Researcher: The target is the Burkholderia type III secretion protein HrpB7: MADANRHRIAALAHANARRIREIDSWRGELAARHDERAGLLARRAAKVGQIDGETRVIDGYQARVAQMTGSSEGFSIDAFNQCVRYIGVVTDRRRAMVAELAQLDGLIQGVDSEIARIQRDIARNTQRIDQCSERIAAIRQAIDLAREDAQDEENEEIATSRFIRARAAQG

The starting binder is a nanobody: QVQLQESGGGLVQPGGSLRLSCAASGDISRALNMGWYRQSPGKQRELVATIINVFGTDHVYSVKGRFTISRENAKNAWYLQMNSLKPEDTGVYYCHAIWGPNDDSWGQGTQVTVSS

This is the structural model for those sequences.
């Protein structure tokens, strides 16, 4: 009976040891996903800055167009068309950057989904470890109580035997 | 190459109005810009109005406040509404569109004559 309870505790402890190793592995994976996310966010921030820069370039050329068309001075059709062509070039370049930004957002969403999955797995195993640890504690308490009861019974038998022996010697 | 053809020109009295059309053989939504130009006798060709698409929004620039450029995608055409016409508005009116860095088109022109 004591040997059966010790085997039961050992099996539960082995299961908890396995779950702890799984949690440690998932924590490593989670750290990697957070590093990946940080890298993607840095790339996203850089791309936003590039998009803002292109927007300022376009704003400058639009101001030149407004000045040309609003001025009483003559202006070259060729110079005007060069401004328009360049607005087109920068606009196309900015559009490509916006598409890259959307692609980065999709990658970040995928990493966030994976982080959430790993966090759920860690939480599930943590709960299982807690439940298993409570069962181990209960079995150990039952063993300790049974040992104390057996020792108390032995002590009472010794005290009773010494009492009976002491009375018999008097007489 | 995308071809452009102007129409709507003619003879009009001072103070009158005309609406010029510019039809394209290709999809006008692809254009970086479109501009109306005029060439009066003895003078150089000059810009009258332009429409430039920036970030999906049309920006209109008119040199003459009496003239309004517009785009109608359903008819695949651009227009120039000319109001309060004066004799000095007489000339040949051309449409021009830029489709890409090395791709642009000029129309053949349409005559506008403002005379009593």
């Amino acid at each position: 009976m004591a040997d059966a309870n010790r085997h039961r505790i050992a099996a539960l402890a082995h299961a908890n040891a396995r779950r702890i190793r799984e949690i440690d592995s998932w924590r490593g994976e989670l750290a990697a996903r957070h590093d990946e996310r940080a890298g993607l966010l840095a790339r996203r921030a850089a791309k936003v800055g590039q998009i803002d820069g292109e927007t300022r370039v376009i704003d400058g050329y639009q101001a030149r167009v407004a000045q040309m068309t609003g001025s009483s001075e003559g202006f070259s059709i060729d110079a005007f068309n060069q401004c328009v062509r360049y607005i087109g070039v920068v606009t196309d370049r900015r559009r490509a950057m916006v598409a890259e930004l959307a692609q980065l957002d999709g990658l970040i969403q995928g990493v966030d989904s994976e982080i959430a999955r790993i966090q759920r797995d860690i939480a599930r195993n943590t709960q299982r470890i807690d439940q298993c640890s409570e069962r181990i504690a209960a079995i150990r308490q039952a063993i300790d109580l049974a040992r104390e009861d057996a020792q108390d019974e032995e002590n009472e038998e010794i005290a009773t035997s010494r009492f009976i022996r002491a009375r018999a010697a008097q007489g | 190459q995308v071809q452009l053809q102007e129409s709507g020109g003619g003879l009009v009295q001072p103070g009158g109005s005309l609406r010029l059309s510019c039809a394209a053989s290709g999809d006008i939504s692809r254009a970086l810009n479109m501009g109306w130009y005029r060439q009066s006798p003895g003078k150089q060709r000059e810009l009258v109005a332009t429409i430039i698409n920036v970030f999906g929004t049309d920006h209109v620039y008119s040199v003459k406040g009496r003239f309004t450029i517009s785009r109608e995608n359903a008819k695949n055409a651009w227009y120039l509404q000319m109001n309060s016409l004066k004799p000095e508005d007489t000339g040949v009116y051309y449409c021009h569109a830029i489709w890409g860095p090395n791709d642009d088109s000029w129309g053949q022109g349409t005559q506008v004559t403002v005379s009593s």

Where does it sit?

Modeller: On a mostly helical surface, where target Ile58, Val65, Phe80 and Val84 offer hydrophobic contacts alongside polar Gln62, Asn81 and Arg85. Numbering is sequential along each chain, with no antibody scheme. Substituted residues are always the binder's, and their contact partners the target's. All structures and outcomes here are computed, and none is measured.

Researcher: What happens with threonine 50 to isoleucine and phenylalanine 55 to alanine?

Modeller: In CDR2, Thr50 touches Phe80, and Phe55 rests against Ile58, Thr91 and Arg94. Predicted affinity is much lower, with no reliable pose. Losing the ring may remove important packing, though either substitution could be responsible.

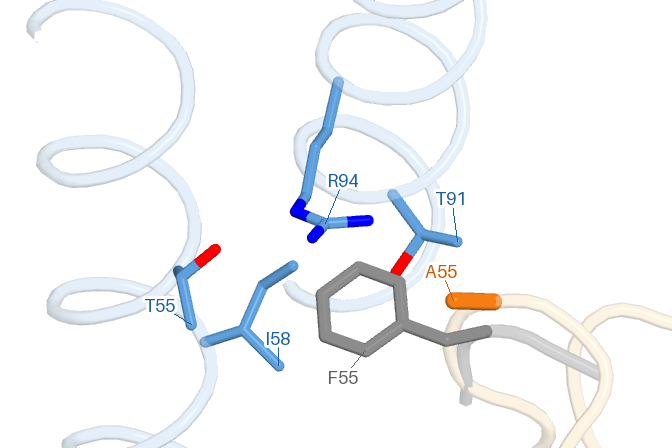
Phenylalanine 55 to alanine, old side chain gray and new orange, with target Thr55, Ile58, Thr91 and Arg94 in blue. Only one of the repeated predictions is pictured each time, with dashes for its possible hydrogen bonds; a bond that most other predictions lack is treated as absent in the text.

Researcher: And histidine 59 to tyrosine with isoleucine 98 to phenylalanine?

Modeller: His59 in CDR2 grazes Gln62; Ile98 in CDR3 sits against Asn81, Val84 and Arg85. This variant has far lower predicted affinity and cannot be placed confidently. Perhaps a ring is too bulky at 98.

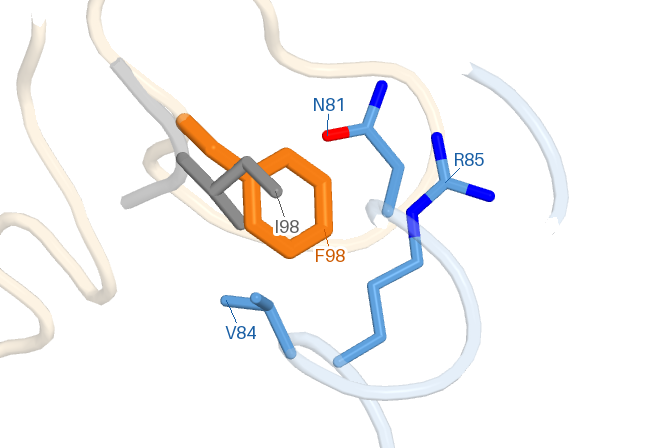
Isoleucine 98 to phenylalanine, with target Asn81, Val84 and Arg85.

Researcher: Asparagine 33 to threonine and proline 101 to alanine?

Modeller: Asn33 in CDR1 touches Val84. Pro101 in CDR3 meets Val89, and its backbone hydrogen-bonds to Arg85. Predicted affinity is lower, and no dependable pose shows why.

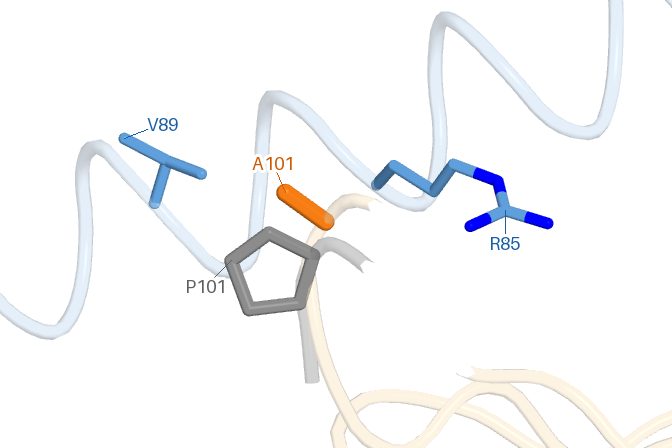
Proline 101 to alanine, with target Arg85 and Val89.

Researcher: What about threonine 50 to valine and valine 54 to isoleucine?

Modeller: These CDR2 residues touch Phe80 and Gln62, respectively. Predicted affinity comes out lower. Both contacts persist and Ile54 reaches Ile87, but binder Ile52 loses Val65, suggesting a less snug loop.

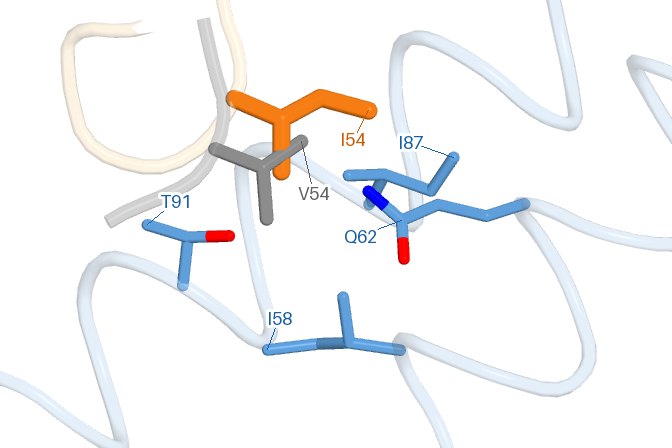
Valine 54 to isoleucine, with target Gln62 and Ile87.

Researcher: Leucine 32 to tyrosine and proline 101 to leucine?

Modeller: Leu32 in CDR1 touches only Gly88, while Pro101 holds Arg85 and Val89. Predicted affinity is higher, and this variant becomes the baseline for subsequent substitutions. Tyr32 adds packing against Arg85 and a hydrogen bond to Asp92; Leu101 keeps proline's contacts. Tyrosine's hydroxyl suits a carboxylate and plausibly helps, though its effect is not isolated.

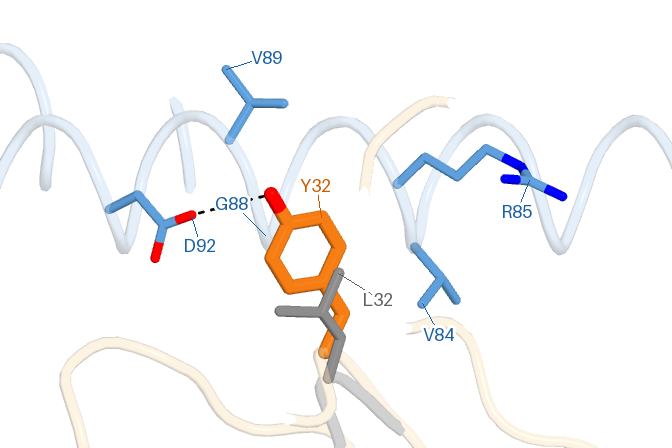
Leucine 32 to tyrosine, with target Arg85, Gly88 and Asp92.

Researcher: Asparagine 53 to aspartate and phenylalanine 55 to isoleucine?

Modeller: Asn53 in CDR2 skims Ile87, Thr91 and Arg95. Phe55 now contacts target Thr55, Ile58, Val90, Thr91 and Arg94, with a backbone hydrogen bond to Thr91. The pair gives higher predicted affinity, and both join the baseline. Ile55 retains only Ile58 and Arg94, Asp53 stays peripheral, and binder Tyr61 gains a hydrogen bond to Gln62. That bond or attraction to target Arg95 might contribute, but the contacts offer no clear explanation.

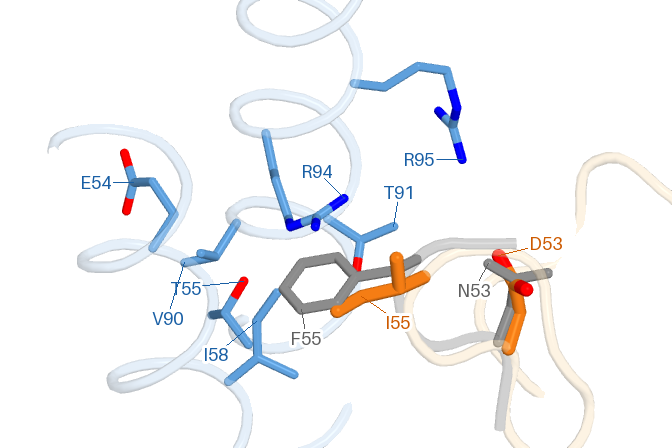
Phenylalanine 55 to isoleucine and asparagine 53 to aspartate, with target Ile58, Thr91, Arg94 and Arg95.

Researcher: How about isoleucine 52 to arginine and isoleucine 55 to proline?

Modeller: Ile52 in CDR2 covers Val65 and Val84; Ile55 meets Ile58 and Arg94. Predicted affinity is much lower. Arg52 trades Val65 for a hydrogen bond to Gln62, Pro55 touches only Thr91, and framework contacts with Phe80 and Asn81 disappear. A charge on hydrophobic surface and a constrained backbone may both disturb the fit.

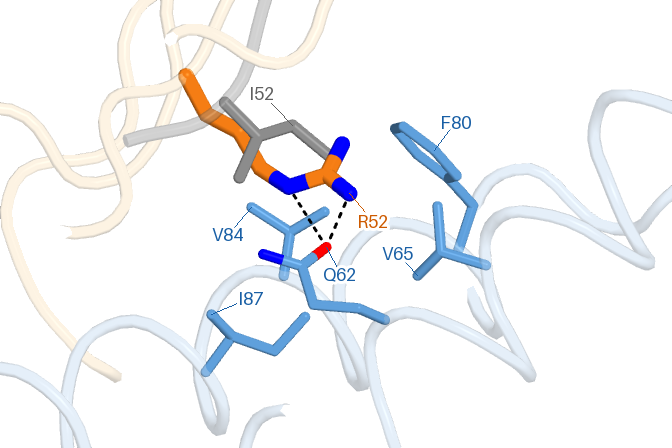
Isoleucine 52 to arginine, with target Gln62, Val65 and Val84.

Researcher: Asparagine 33 to tryptophan and leucine 101 to phenylalanine?

Modeller: Asn33 lies against Val84, and Leu101 against Arg85 and Val89. The result is far lower predicted affinity, without a trustworthy pose. Tryptophan may need more room than position 33 offers.

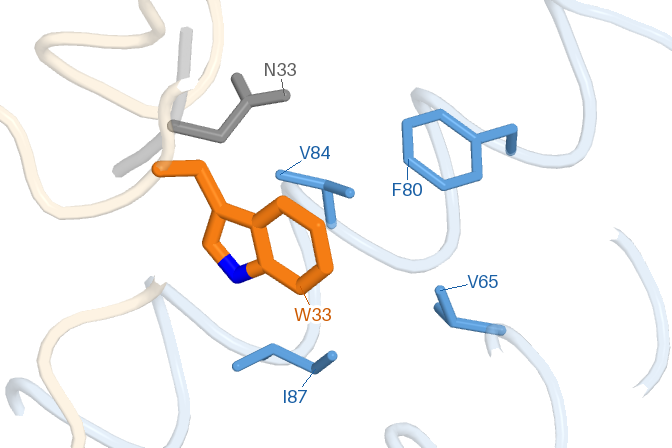
Asparagine 33 to tryptophan, with target Phe80 and Val84.

Researcher: Leucine 101 to glutamine and aspartate 104 to proline?

Modeller: Both CDR3 residues hold Arg85, Asp104 through a salt bridge. Predicted affinity ends up much lower. The replacements scarcely reach Arg85, and binder Ile98 loses it too. Removing the charge while restricting the backbone probably loosens this loop's grip.

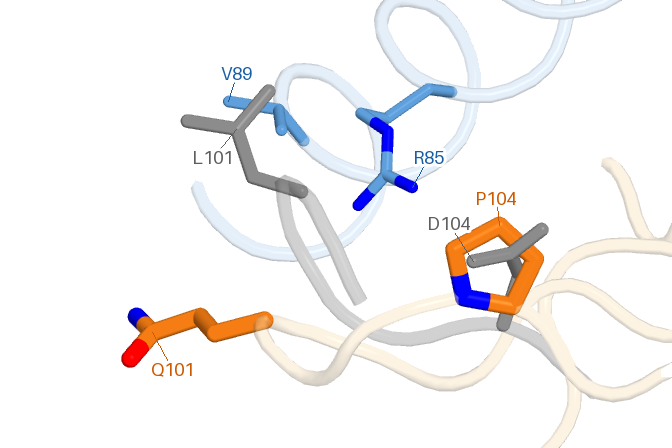
Leucine 101 to glutamine and aspartate 104 to proline, with target Arg85 and Val89.

Researcher: And isoleucine 52 to glycine with leucine 101 to isoleucine?

Modeller: Ile52 contacts Val65 and Val84; Leu101 contacts Arg85 and Val89. Predicted affinity is far lower. Ile101 preserves its partners, but Gly52 has no stable contact, the pose shifts, and binder Ile55 leaves Ile58 and Arg94. The side chain at 52 may anchor CDR2.

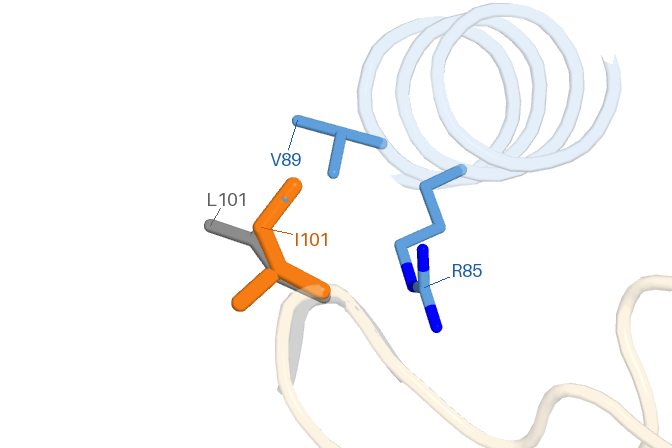
Leucine 101 to isoleucine, with target Arg85 and Val89.

Researcher: Asparagine 33 to histidine and leucine 101 to phenylalanine?

Modeller: Asn33 meets Val84, and Leu101 meets Arg85 and Val89. This variant has lower predicted affinity, although His33 adds Phe80 and Phe101 adds Tyr86, so contacts don't explain it. The tryptophan variant also carries Phe101 and loses more, consistent with limited room at 33.

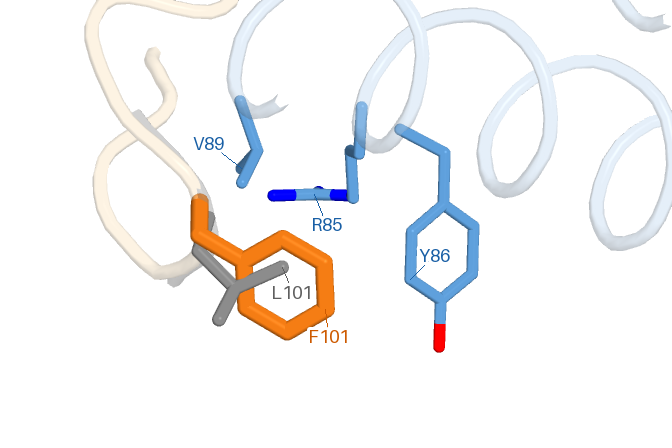
Leucine 101 to phenylalanine, with target Arg85, Tyr86 and Val89.

Researcher: What of threonine 50 to aspartate and leucine 101 to valine?

Modeller: Thr50 rests on Phe80, and Leu101 on Arg85 and Val89. Predicted affinity is much lower. The binder adopts a different pose, with Asp50 forming salt bridges to Arg19 and Arg128, and Val101 touching Ala10. Burying a carboxylate against Phe80 is probably unfavorable.

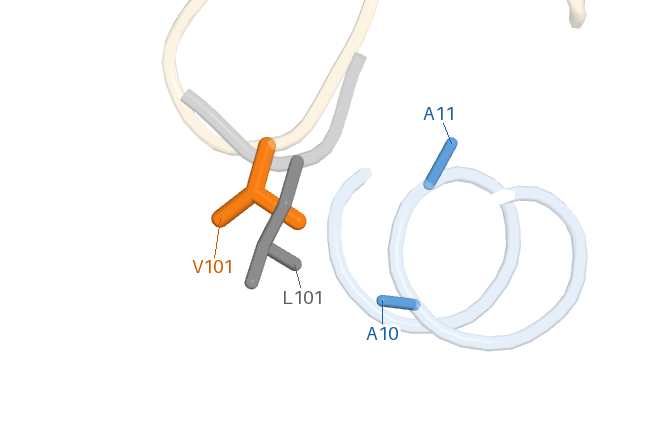
Leucine 101 to valine, with target Ala10 and Ala11 and the old binder laid onto the new pose.

Researcher: Tyrosine 32 to aspartate and isoleucine 98 to valine?

Modeller: Tyr32 spans Arg85, Gly88 and Val89 and hydrogen-bonds to Asp92; Ile98 touches Asn81, Val84 and Arg85. Far lower predicted affinity follows, and no convincing pose emerges. Asp32 might repel target Asp92, while valine fills less space.

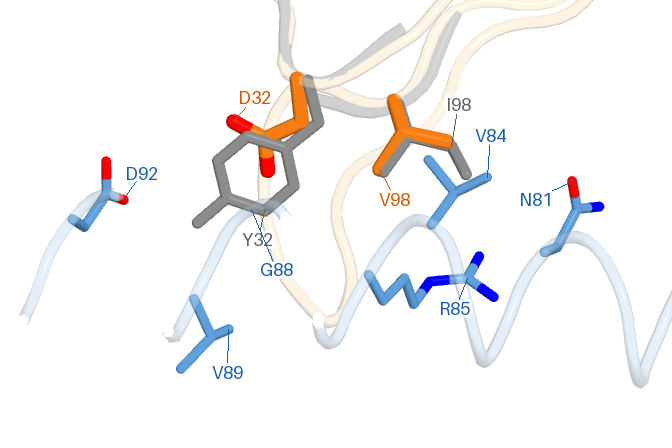
Tyrosine 32 to aspartate and isoleucine 98 to valine, laid onto the earlier pose, with target Asn81, Arg85 and Asp92.

Researcher: Tyrosine 32 to isoleucine and leucine 101 to isoleucine?

Modeller: Both original residues touch Arg85 and Val89, and Tyr32 also reaches Gly88 and Asp92. Predicted affinity is much lower. Ile32 keeps only Gly88, and Ile101 loses packing against Arg85 but retains the backbone bond. The missing ring and hydroxyl likely matter, though isoleucine at 101 could contribute.

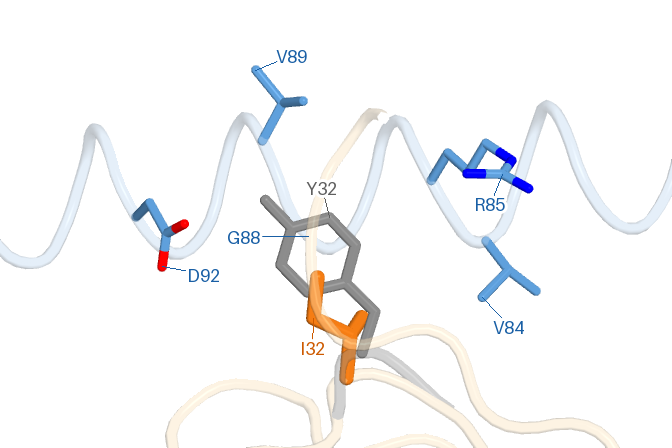
Tyrosine 32 to isoleucine, with target Arg85, Gly88 and Asp92.

Researcher: How about asparagine 33 to tyrosine and glycine 100 to tyrosine?

Modeller: Asn33 touches Val84, while Gly100 in CDR3 brushes Arg85. The pair gives far lower predicted affinity. Tyr33 adds Phe80 and Tyr100 reaches Asp92 and Arg95, but binder Ile98 loses Asn81 and Val84, and Leu101 loses its backbone bond. The rings seem to displace CDR3.

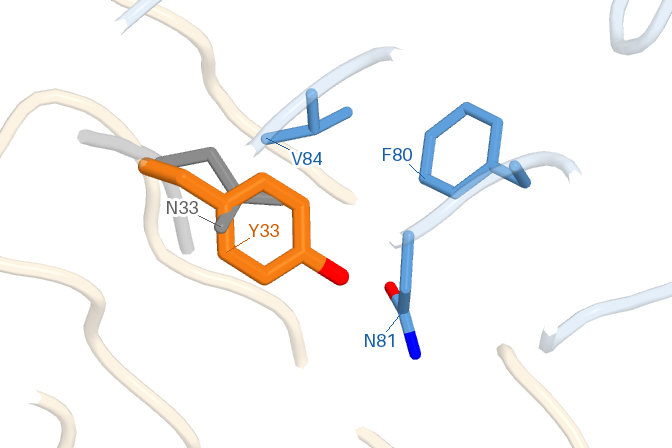
Asparagine 33 to tyrosine, with target Phe80, Asn81 and Val84.

Researcher: Aspartate 53 to leucine and leucine 101 to glutamine?

Modeller: Asp53 skims Ile87, Thr91 and Arg95; Leu101 holds Arg85 and Val89. Predicted affinity is essentially unchanged, and the baseline stays. Leu53 makes no lasting contact, while Gln101 keeps Val89 and the backbone bond. Glutamine thus appears tolerable, pointing to proline at 104 as the earlier glutamine variant's problem.

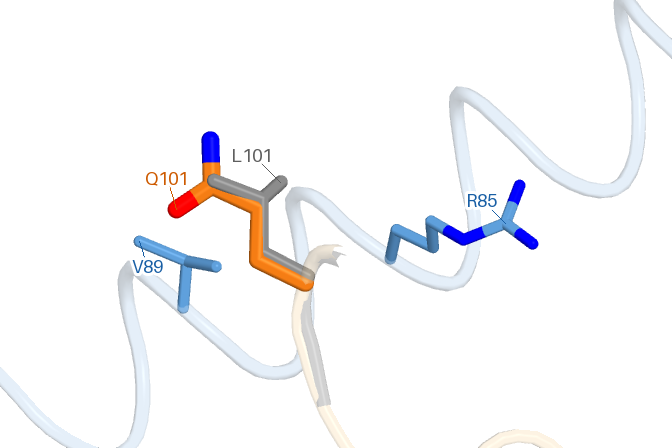
Leucine 101 to glutamine, with target Arg85 and Val89.

Researcher: Tyrosine 32 to arginine and histidine 59 to serine?

Modeller: Tyr32 covers Arg85, Gly88 and Val89 and bonds to Asp92; His59 now hydrogen-bonds to Gln62. Predicted affinity comes out much lower. Ser59 keeps that bond, and Arg32 forms a salt bridge with Asp92 and a hydrogen bond to Gly88's backbone. However, the ring's packing disappears and binder Leu101 loses Val89, suggesting that charge pairing cannot replace close fit here.

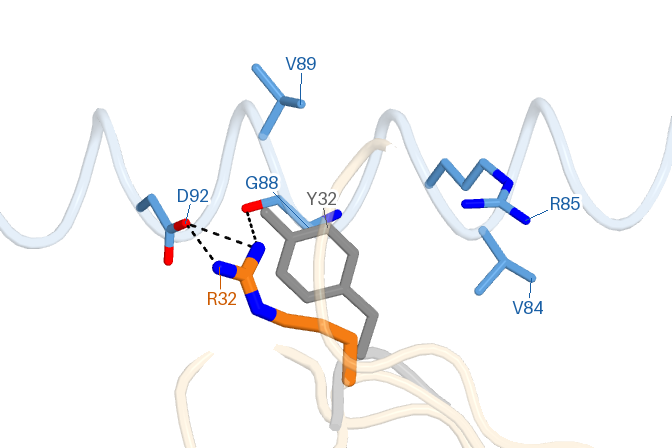
Tyrosine 32 to arginine, with target Gly88, Val89 and Asp92.

Researcher: And tyrosine 32 to leucine with aspartate 53 to asparagine?

Modeller: Tyr32 has those same partners, and Asp53 grazes Ile87, Thr91 and Arg95. Restoring these starting residues gives lower predicted affinity. Leu32 touches only Gly88, Asn53 has no stable partner, and binder Tyr37 loses its hydrogen bond to Asn81. Since 53 appears tolerant, losing tyrosine is the likelier cause.

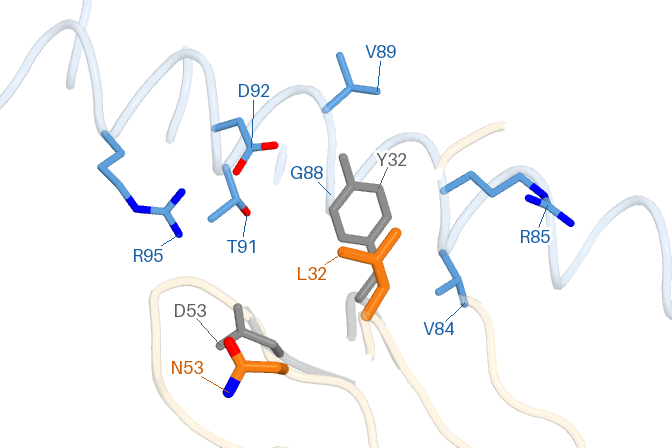
Tyrosine 32 to leucine and aspartate 53 to asparagine, with target Gly88, Thr91, Asp92 and Arg95.

Researcher: Which design is best overall?

Modeller: The one carrying Tyr32, Asp53, Ile55 and Leu101: QVQLQESGGGLVQPGGSLRLSCAASGDISRAYNMGWYRQSPGKQRELVATIIDVIGTDHVYSVKGRFTISRENAKNAWYLQMNSLKPEDTGVYYCHAIWGLNDDSWGQGTQVTVSS

Its predicted affinity is much higher than the starting binder's, with moderate confidence in the modelled interface.

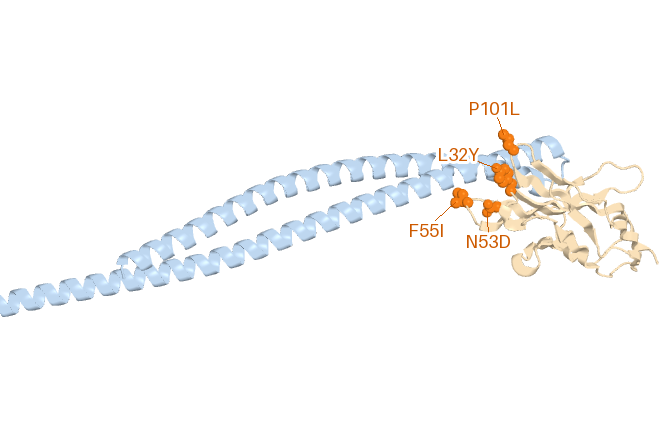
The final complex, target pale blue and binder pale orange, with substituted side chains as orange spheres.

Researcher: What does this target want from a binder?

Modeller: Substitutions come in pairs here, so individual preferences are inferences. The predictions favor a ring with a hydrogen-bond donor at binder position 32, lying over target Gly88 and reaching Asp92. They favor surrounding target Arg85 with binder Ile98, the backbone of 101 and an acidic residue at 104.

In CDR2, they favor threonine at 50 and aliphatic side chains at 52 and 55. Framework Tyr37, Leu47 and Tyr61 supply further contacts, though no variant alters them. Binder positions 53 and 101 allow some variety.

They disfavor rings at 33, added bulk at 98 or 100, charge at 32, 50 or 52, glycine at 52, and proline at 55 or 104. New contacts appear to offer little when they displace those around target Val84 and Arg85.